The site on this target, an Antitoxin SocA-like Panacea domain-containing protein from a Thermoprotei archaeon, posed a mixed chemical problem. A binder had to satisfy the backbone hydrogen-bonding groups of an exposed strand while covering nonpolar side chains that lay among lysines and arginines.

The target sequence was: MEPVSNLSNDSLRLLKLISLYTGLVNGREKWIKSYALCVLIIYGIEKGVFETYDYAPVITLWHGYMRAVNMSMEAEADLNHLRKMGLIKKLRLATSKYRFVTAYMVSDKGEKLLKEIPETVVKKVTVTFTEDGEPADILIDESGEAYLEFPSGRKIKVPILEIEDVPYRSSPIFY

The starting design was a 77-residue minibinder: NEEFEEDVEIDEDLLKQFGYNLSDYEKLKTKVTIIEEDTDDPDGKLVIVITEVFAEPKDPDEPDLKVLVIIYEFVIN

Computed backbone of the complex, before any changes:
């Protein structure tokens, strides 16, 4: 039985998305960090790339601060499944201060699988994330807001941060 | 699960990709642990390679300092 028969279309789209940013380039491995992949997934959900994914805020560390970060439980489950099937590779790197950076890369098996599936299954990924075959850059500003910047210079904000309902100044107002 | 020691060349280009640099240390030692687990592919194995990098302290009476941990997960067939 071929493993591909057990993969959802959204899993294949997630694999394709990862393949746009990772792989062997001139004999060197190129990886995508998990925070960057999260930005791409949220944008893909917003653009209707994925049929079944949704997102919700999770309180987590985001570029130095605890923030309400939009994350997809469905995408995380498919990411884990792709890893267990050997379609992607996972890397975690930590320094002496115990800060893990997590990253992913498409495997040779994953790239082979993408060549065997109908282009129509994953075409919307390519159209949404690239211009003239070049993927958009992921940018995070000083406030932690995320953007995609396309080769044309087109820059699109990604709703990675949920606006917390935190009082910015709580003082009585007499009316 | 297998554990063995060997000289594993650290990929400097990989470290640069993550913004980390070991050039401040001169005497580095590595310890490699390899764990194999079953996968969803019956012909494959999930391999977890744990590389721990240690630097010698300036004070020889202090223990070696763990300066880097790399955990690499992939499937082989």
């Amino acid at each position: 039985m071929e493993p591909v028969s057990n993969l959802s279309n959204d899993s294949l789209r997630l694999l394709k998305l990862i393949s746009l940013y990772t792989g062997l380039v001139n004999g060197r491995e190129k990886w995508i960090k998990s925070y960057a992949l999260c930005v791409l997934i949220i944008y893909g959900i917003e653009k209707g790339v994925f049929e079944t994914y949704d997102y919700a805020p999770v309180i987590t560390l985001w570029h130095g601060y605890m923030r309400a970060v939009n994350m997809s439980m469905e995408a995380e489950a498919d990411l884990n499944h792709l890893r267990k099937m050997g379609l992607i590779k996972k890397l975690r790197l930590a320094t002496s201060k115990y800060r893990f950076v997590t990253a992913y890369m498409v495997s040779d098996k994953g790239e082979k699988l993408l060549k065997e599936i109908p282009e129509t299954v994953v075409k919307k990924v390519t159209v949404t994330f690239t211009e003239d075959g070049e993927p958009a850059d992921i940018l995070i500003d000083e406030s932690g807001e995320a953007y995609l910047e396309f080769p044309s210079g087109r820059k699109i904000k990604v709703p990675i941060l949920e606006i917390e309902d935190v009082p910015y100044r709580s003082s009585p107002i007499f009316y | 699960n297998e554990e063995f020691e060997e000289d594993v060349e650290i990929d400097e280009d990989l470290l640069k990709q993550f913004g980390y640099n070991l050039s401040d240390y001169e005497k580095l030692k590595t310890k490699v642990t390899i764990i194999e687990e079953d996968t969803d592919d019956p012909d494959g194995k999930l391999v977890i390679v744990i590389t721990e990098v240690f630097a010698e302290p300036k004070d020889p009476d202090e223990p070696d300092l763990k300066v880097l941990v790399i955990i690499y997960e992939f499937v082989i067939n």

All structures and binding effects described here were computed, and none was measured.

In the starting model, the binder's fourth strand ran along the target strand, pairing binder Val69, Ile71 and Glu73 with target Ala94, Arg92 and Lys90, respectively. From the binder's first helix, Phe18 sat among target Trp31, Lys33, Leu91, Leu93, Val101 and Ala103. Binder Gln17 hydrogen-bonded to the backbone of target Glu29 and Trp31, and binder Asp13 formed a salt bridge with target Arg28.

The first candidate evaluated was D13I/V69W/Y72H, which was predicted to bind far more weakly than the starting design. Binder Ile13 still touched target Arg28 but had no charge for the salt bridge. Binder His72 kept the tyrosine's contact with target Leu91 while losing Trp31 and Lys89. Binder Trp69 gained packing on target Phe100, apparently too little to compensate.

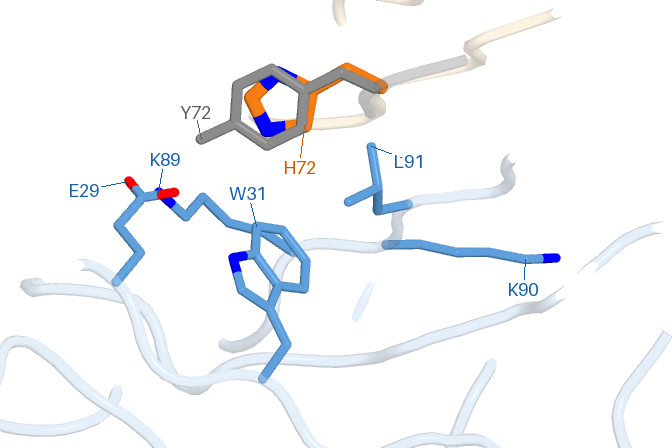
Y72H is shown near target Glu29, Trp31, Lys89, Lys90 and Leu91, with the old side chain gray, the new one orange and target residues blue. Only one of the repeated predictions is pictured each time, with dashes for its possible hydrogen bonds; a bond that most other predictions lack is treated as absent in the text.

The binder was next modified through E3T/V53L, and its predicted affinity fell. These positions, in its first and third strands, had no lasting contact with the target before or after. Binder Gln17 lost its packing on target Trp31, but contacts at the mutated sites did not explain the result.

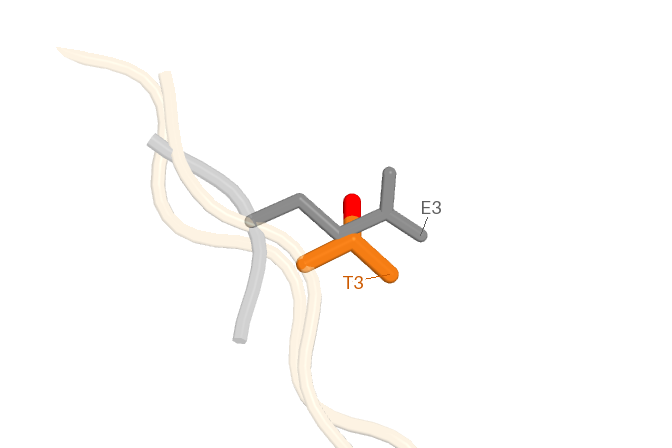
E3T is shown, with no target residue near enough to be drawn.

Once Y20I/L68A was introduced, the modelled interaction stayed about as strong, and the starting design remained the current lead. In a binder loop, Ile20 added target Leu93 to the tyrosine's contact with Thr95. Binder position 68 only grazed the target strand as either leucine or alanine. The mutations may have been neutral or may have offset each other.

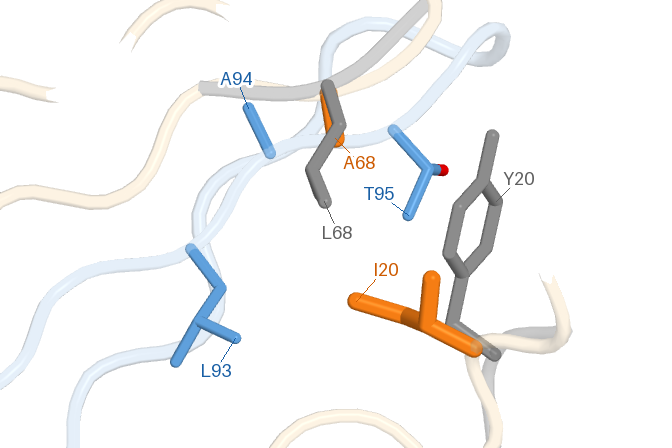
Y20I/L68A is shown with target Leu93, Ala94 and Thr95.

Next to the current lead, the G44L/V67I/V69I candidate was predicted to bind better, and it was carried forward. The pose shifted and the strand pairing slid by one residue, so that target Ala94 bonded to binder Leu68 instead of position 69, and target Ser96 to binder Lys66. Because side chains alternate between the faces of a strand, such a change of register gives them new partners. Binder Ile69 now lay against target Leu91 and Leu93, and binder Ile67 against Leu93, while Leu44 in the binder's third strand brushed target Lys84. The larger isoleucines may have favored this nonpolar patch, though no mutation was tested alone.

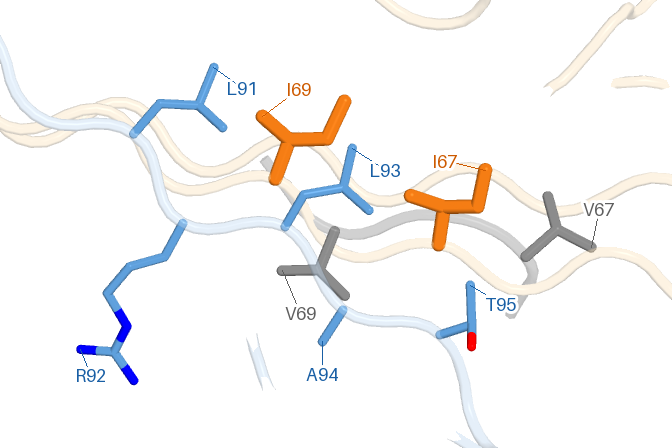
V67I/V69I is shown along target Leu91 to Thr95, with the old binder laid onto the new pose.

Evaluation of I71T/E73N gave a candidate expected to bind far more weakly than the current lead. Binder Ile71 had covered target Trp31 and Leu91, whereas the smaller, more polar threonine reached only Leu91. Binder Glu73 had rested on target Lys89, which the shorter asparagine hardly reached. Both changes plausibly left less surface buried.

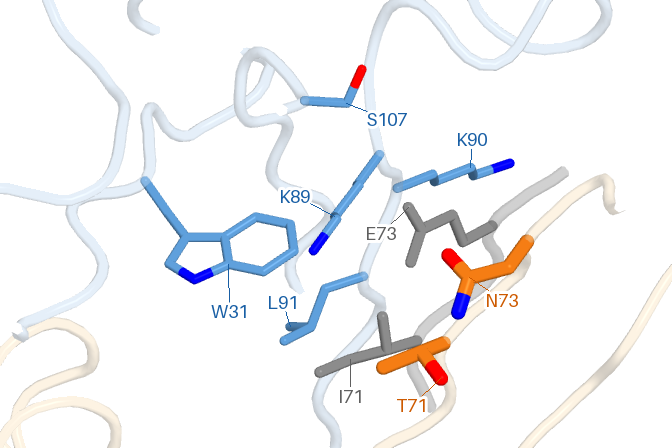
I71T/E73N is shown with target Trp31, Lys89, Lys90, Leu91 and Ser107.

Through Y20I/D38P, the binder's predicted affinity rose, and this candidate became the current lead. Binder Ile20 again reached target Leu93 as well as Thr95, a reasonable setting for a branched aliphatic group. Binder Lys66 gained further hydrogen bonding to target Ser96, while binder Ile67 lost target Leu93. Pro38, in the binder's second strand, made no steady contact, but an indirect contribution could not be excluded.

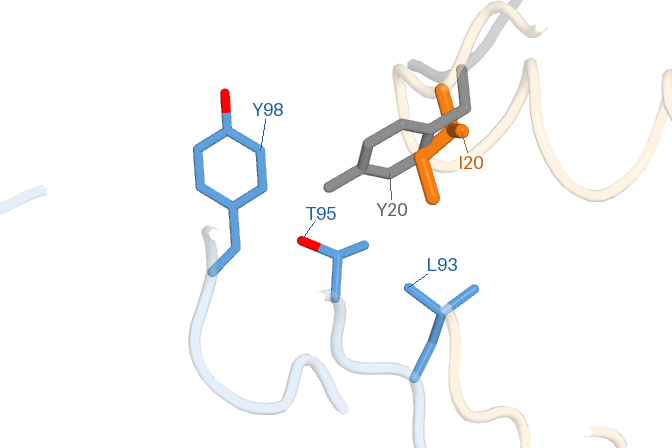
Y20I is shown with target Leu93, Thr95 and Tyr98.

Once I20L/D64Q/L68F was introduced, the predicted interaction weakened sharply. Binder Leu20 kept the isoleucine's partners, and loop position 64 lost only a glancing contact with target Ser96. Binder Leu68, however, had paired with target Ala94 and packed against Phe100, and phenylalanine did neither. Ala94 returned to binder position 69, suggesting that the ring fitted the newer register poorly.

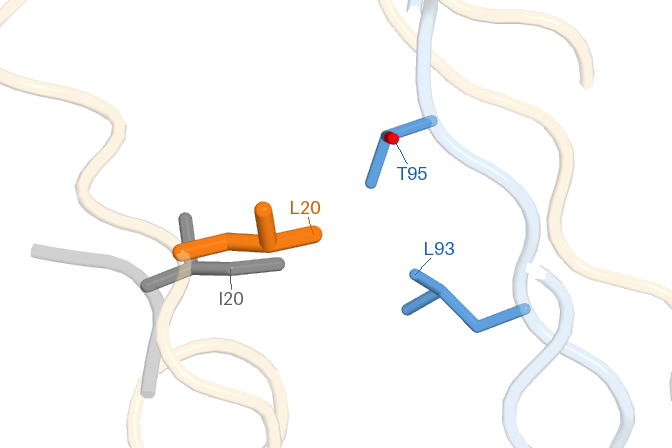
I20L is shown with target Leu93 and Thr95.

Compared with the current lead, D13L/F18L was predicted to bind far worse. No reliable pose emerged, so its contacts were unknown. The mutations removed the binder's charge opposite target Arg28 and the aromatic ring seated among target Leu91, Leu93, Val101 and Ala103, and either loss could have mattered.

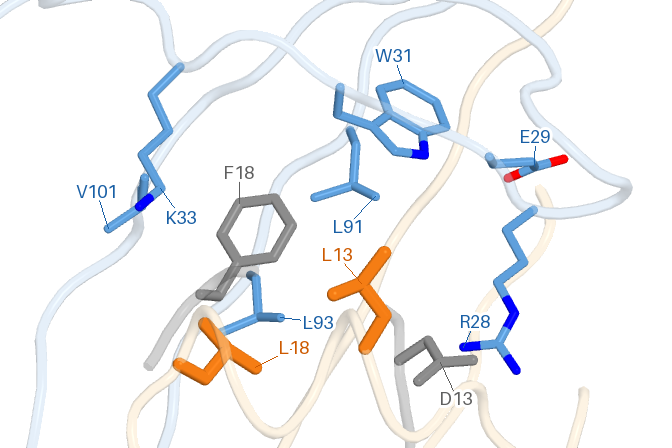
D13L/F18L is laid onto the earlier design's pose, near target Arg28, Trp31, Lys33, Leu91, Leu93 and Val101.

Q17R/I70Q/F74Y was evaluated next, and its computed binding was much weaker than the current lead's. Binder Arg17 lost the glutamine's hydrogen bonds to target Glu29, Trp31 and Lys33, and brought a positive charge near that lysine. Binder Gln70 stayed paired with target Arg92 but gave up packing on Phe100. Binder Tyr74 retained the phenylalanine's contacts with target Arg83 and Lys84, making it the least likely cause.

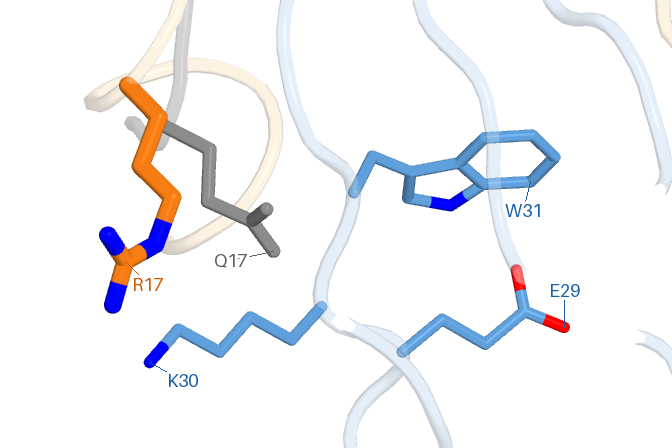
Q17R is shown with target Glu29, Lys30 and Trp31.

The binder was then modified through I20Y/L44G/I67V, and its predicted affinity fell steeply. All three mutations restored starting residues. Binder Tyr20 still contacted target Leu93 and Thr95, but Gly44 lost its light touch on target Lys84, and Val67 its packing on target Thr95. The strand slipped back, so binder Ile69 was apparently not enough to hold the newer register.

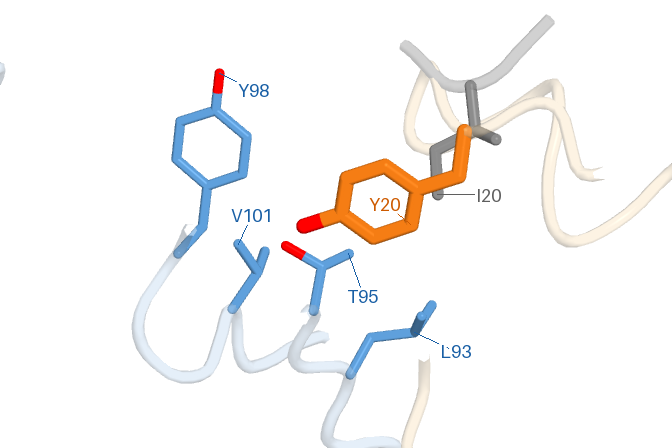
I20Y is shown with target Leu93, Thr95, Tyr98 and Val101.

With L65V/I71F in place, the modelled interaction weakened. Binder position 65 remained at the margin of the interface, and Phe71 met target Trp31 and Leu91 as isoleucine had. Nearby, however, binder Ile69 lost target Leu91 and binder Glu73 lost target Lys89, perhaps because the bulkier ring displaced its neighbors.

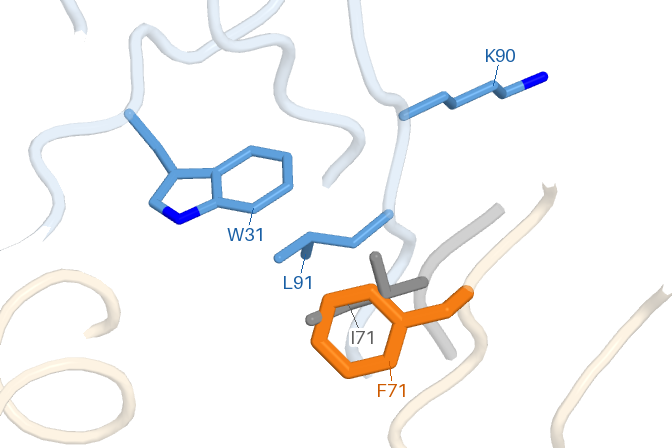
I71F is shown with target Trp31, Lys90 and Leu91.

Next to the current lead, K66L/L68V was expected to bind far worse. Binder Leu66 lost the hydrogen bonds to target Ser96, and Val68 lay on target Thr95 instead of engaging Ala94 and Phe100. The starting register returned and took binder Ile69 off target Leu91 and Leu93, a likely source of the loss.

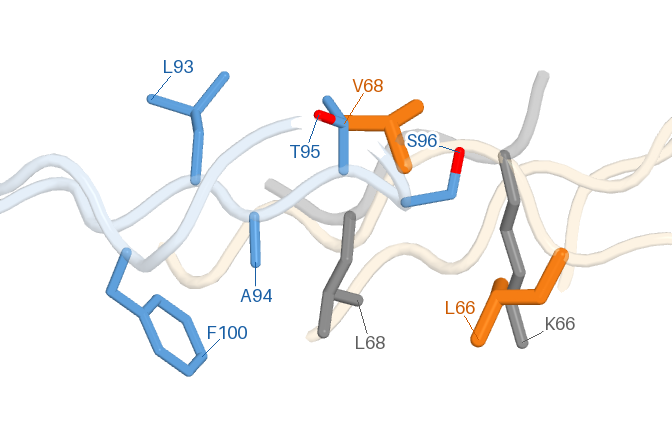
K66L/L68V is shown with target Leu93 to Ser96 and Phe100.

When evaluated, K66Q/L68A/Y72K was predicted to bind much more weakly than the current lead. Binder positions 66 and 68 lost their backbone pairing as the strand slipped. Binder Tyr72 had paired with target Lys90 and lain against Lys90 and Arg92, whereas Lys72 met target Trp31 and Leu91 and formed a salt bridge with Glu29. That charge pair evidently did not repay the rearrangement.

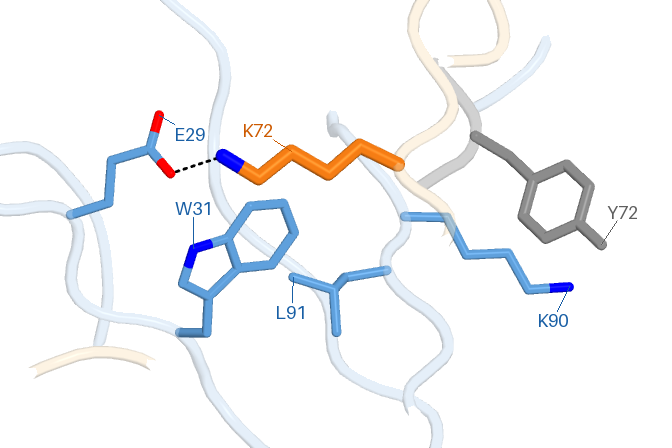
Y72K is shown with target Glu29, Trp31, Lys90 and Leu91, with the old binder laid onto the new pose.

Modification through Q17Y/L68F/F74K sent the predicted affinity far down. The binder could not be placed with confidence, so any explanation was tentative. It had lost the amide that bonded to the target backbone, exchanged Leu68 for a ring, and gained a positive charge at a position that had faced target Arg83 and Lys84.

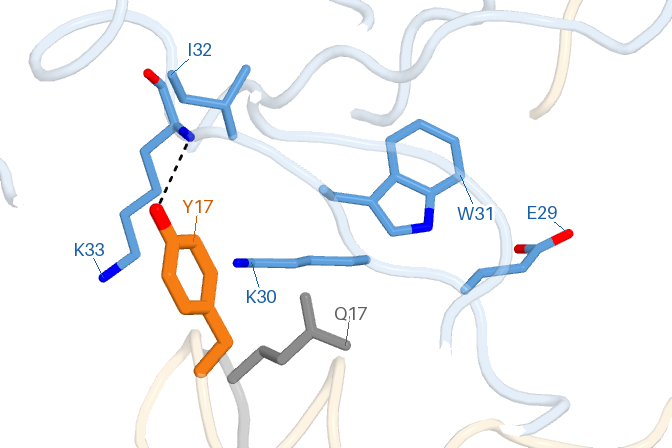
Q17Y is shown with target Glu29 to Lys33.

Once E73M/F74A was introduced, the computed interaction weakened. Binder Met73 preserved the packing on target Lys89, but Ala74 was too short to cover Arg83 and Lys84 on the target helix. An aromatic ring can lie along the aliphatic stems of such residues, so its removal seemed the likelier cause, although binder Ile71 also lost target Trp31.

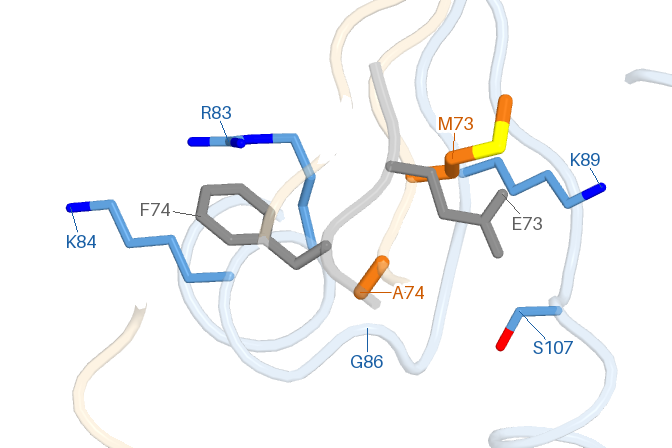
E73M/F74A is shown with target Arg83, Lys84, Gly86, Lys89 and Ser107.

Against the current lead, Y25V/L44Q/L68M was predicted to bind far worse. Binder positions 25 and 44 had at most faint contacts before and after. Met68 moved from target Ala94 and Phe100 to Leu93 and Thr95, the strand slid back, and binder Phe18 lost target Leu93. Flexible methionine may have anchored the register less well than leucine.

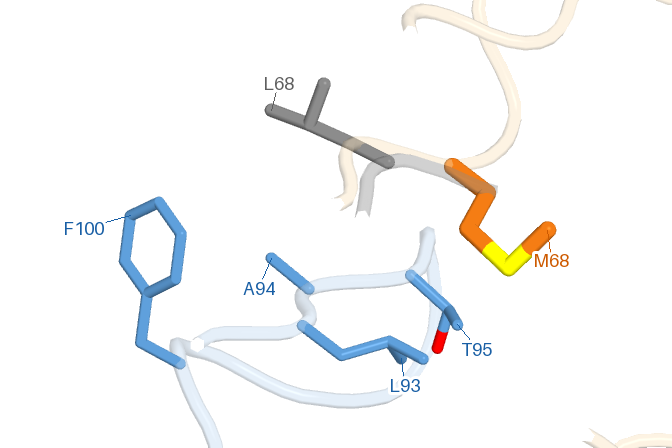
L68M is shown with target Leu93, Ala94, Thr95 and Phe100.

P63L/K66A/L68D was evaluated and was expected to bind far more weakly than the current lead. It yielded no dependable pose. Binder Pro63 had sat in a loop without steady target contact, whereas Lys66 and Leu68 had held one end of the strand pairing. Placing a charged aspartate against target Phe100 would probably have been costly.

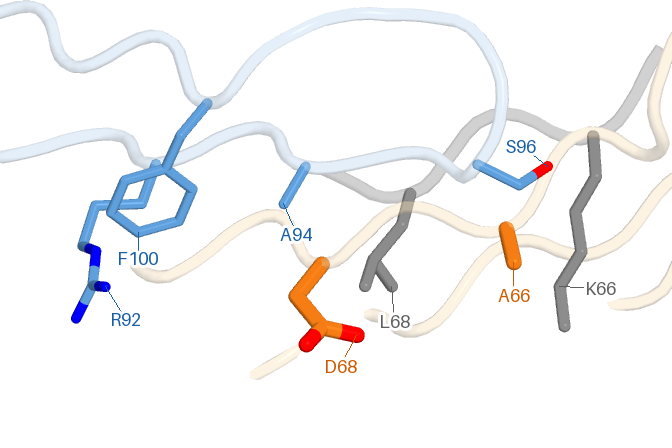
K66A/L68D is shown with target Arg92, Ala94, Ser96 and Phe100.

Through L68A/Y72K, the binder's predicted affinity fell. Both positions kept their backbone pairing, but Ala68 no longer packed against target Phe100, nor Lys72 against the like-charged target Lys90 and Arg92. The earlier candidate that also carried K66Q had changed register and fallen further, suggesting that binder Lys66 helped hold the alignment. Its contacts ran through the backbone and left the side chain's role unexplained.

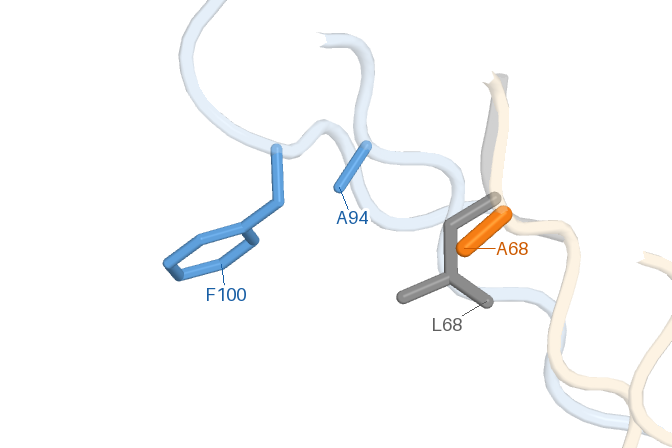
L68A is shown with target Ala94 and Phe100.

The best design overall carried Y20I/D38P/G44L/V67I/V69I. It was predicted to bind far better than the start, with a confidently modelled interface.

Its sequence was: NEEFEEDVEIDEDLLKQFGINLSDYEKLKTKVTIIEEPTDDPDLKLVIVITEVFAEPKDPDEPDLKILIIIYEFVIN

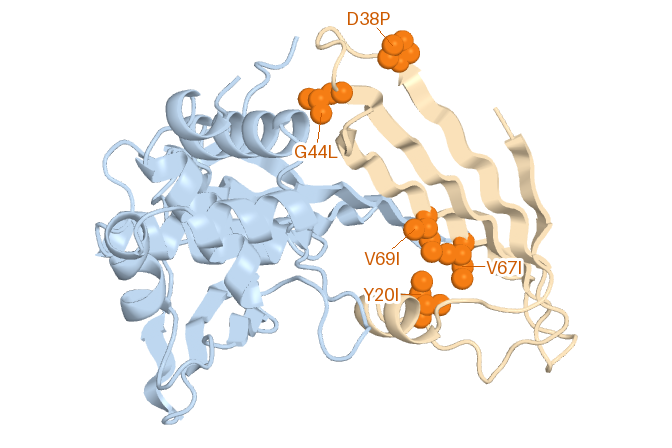
The final complex is shown with the target pale blue, the binder pale orange and the side chains that differ from the start as orange spheres.

The predictions favored a binder strand whose Lys66, Leu68, Ile70 and Tyr72 paired with target Ser96, Ala94, Arg92 and Lys90, respectively. On one face, binder isoleucines at 67, 69 and 71 covered target Thr95, Leu93, Leu91 and Trp31. On the other, aliphatic Leu68 and Ile70 met target Phe100, while aromatic Tyr72 and Phe74 lay against target lysines and arginines. Outside the strand, the favored binder kept an acid at 13 for target Arg28, an amide at 17 for the target backbone, and Phe18 and Ile20 for the nonpolar patch around target Leu93.

Mostly on the evidence of combined mutations, the predictions argued against small or polar replacements at the packing positions, aromatic rings at binder positions 68 and 71, positive charges facing the target's basic residues, and replacing binder Lys66 or Leu68. They particularly favored preserving the newer register, since every candidate that slipped back from it was predicted to bind far worse.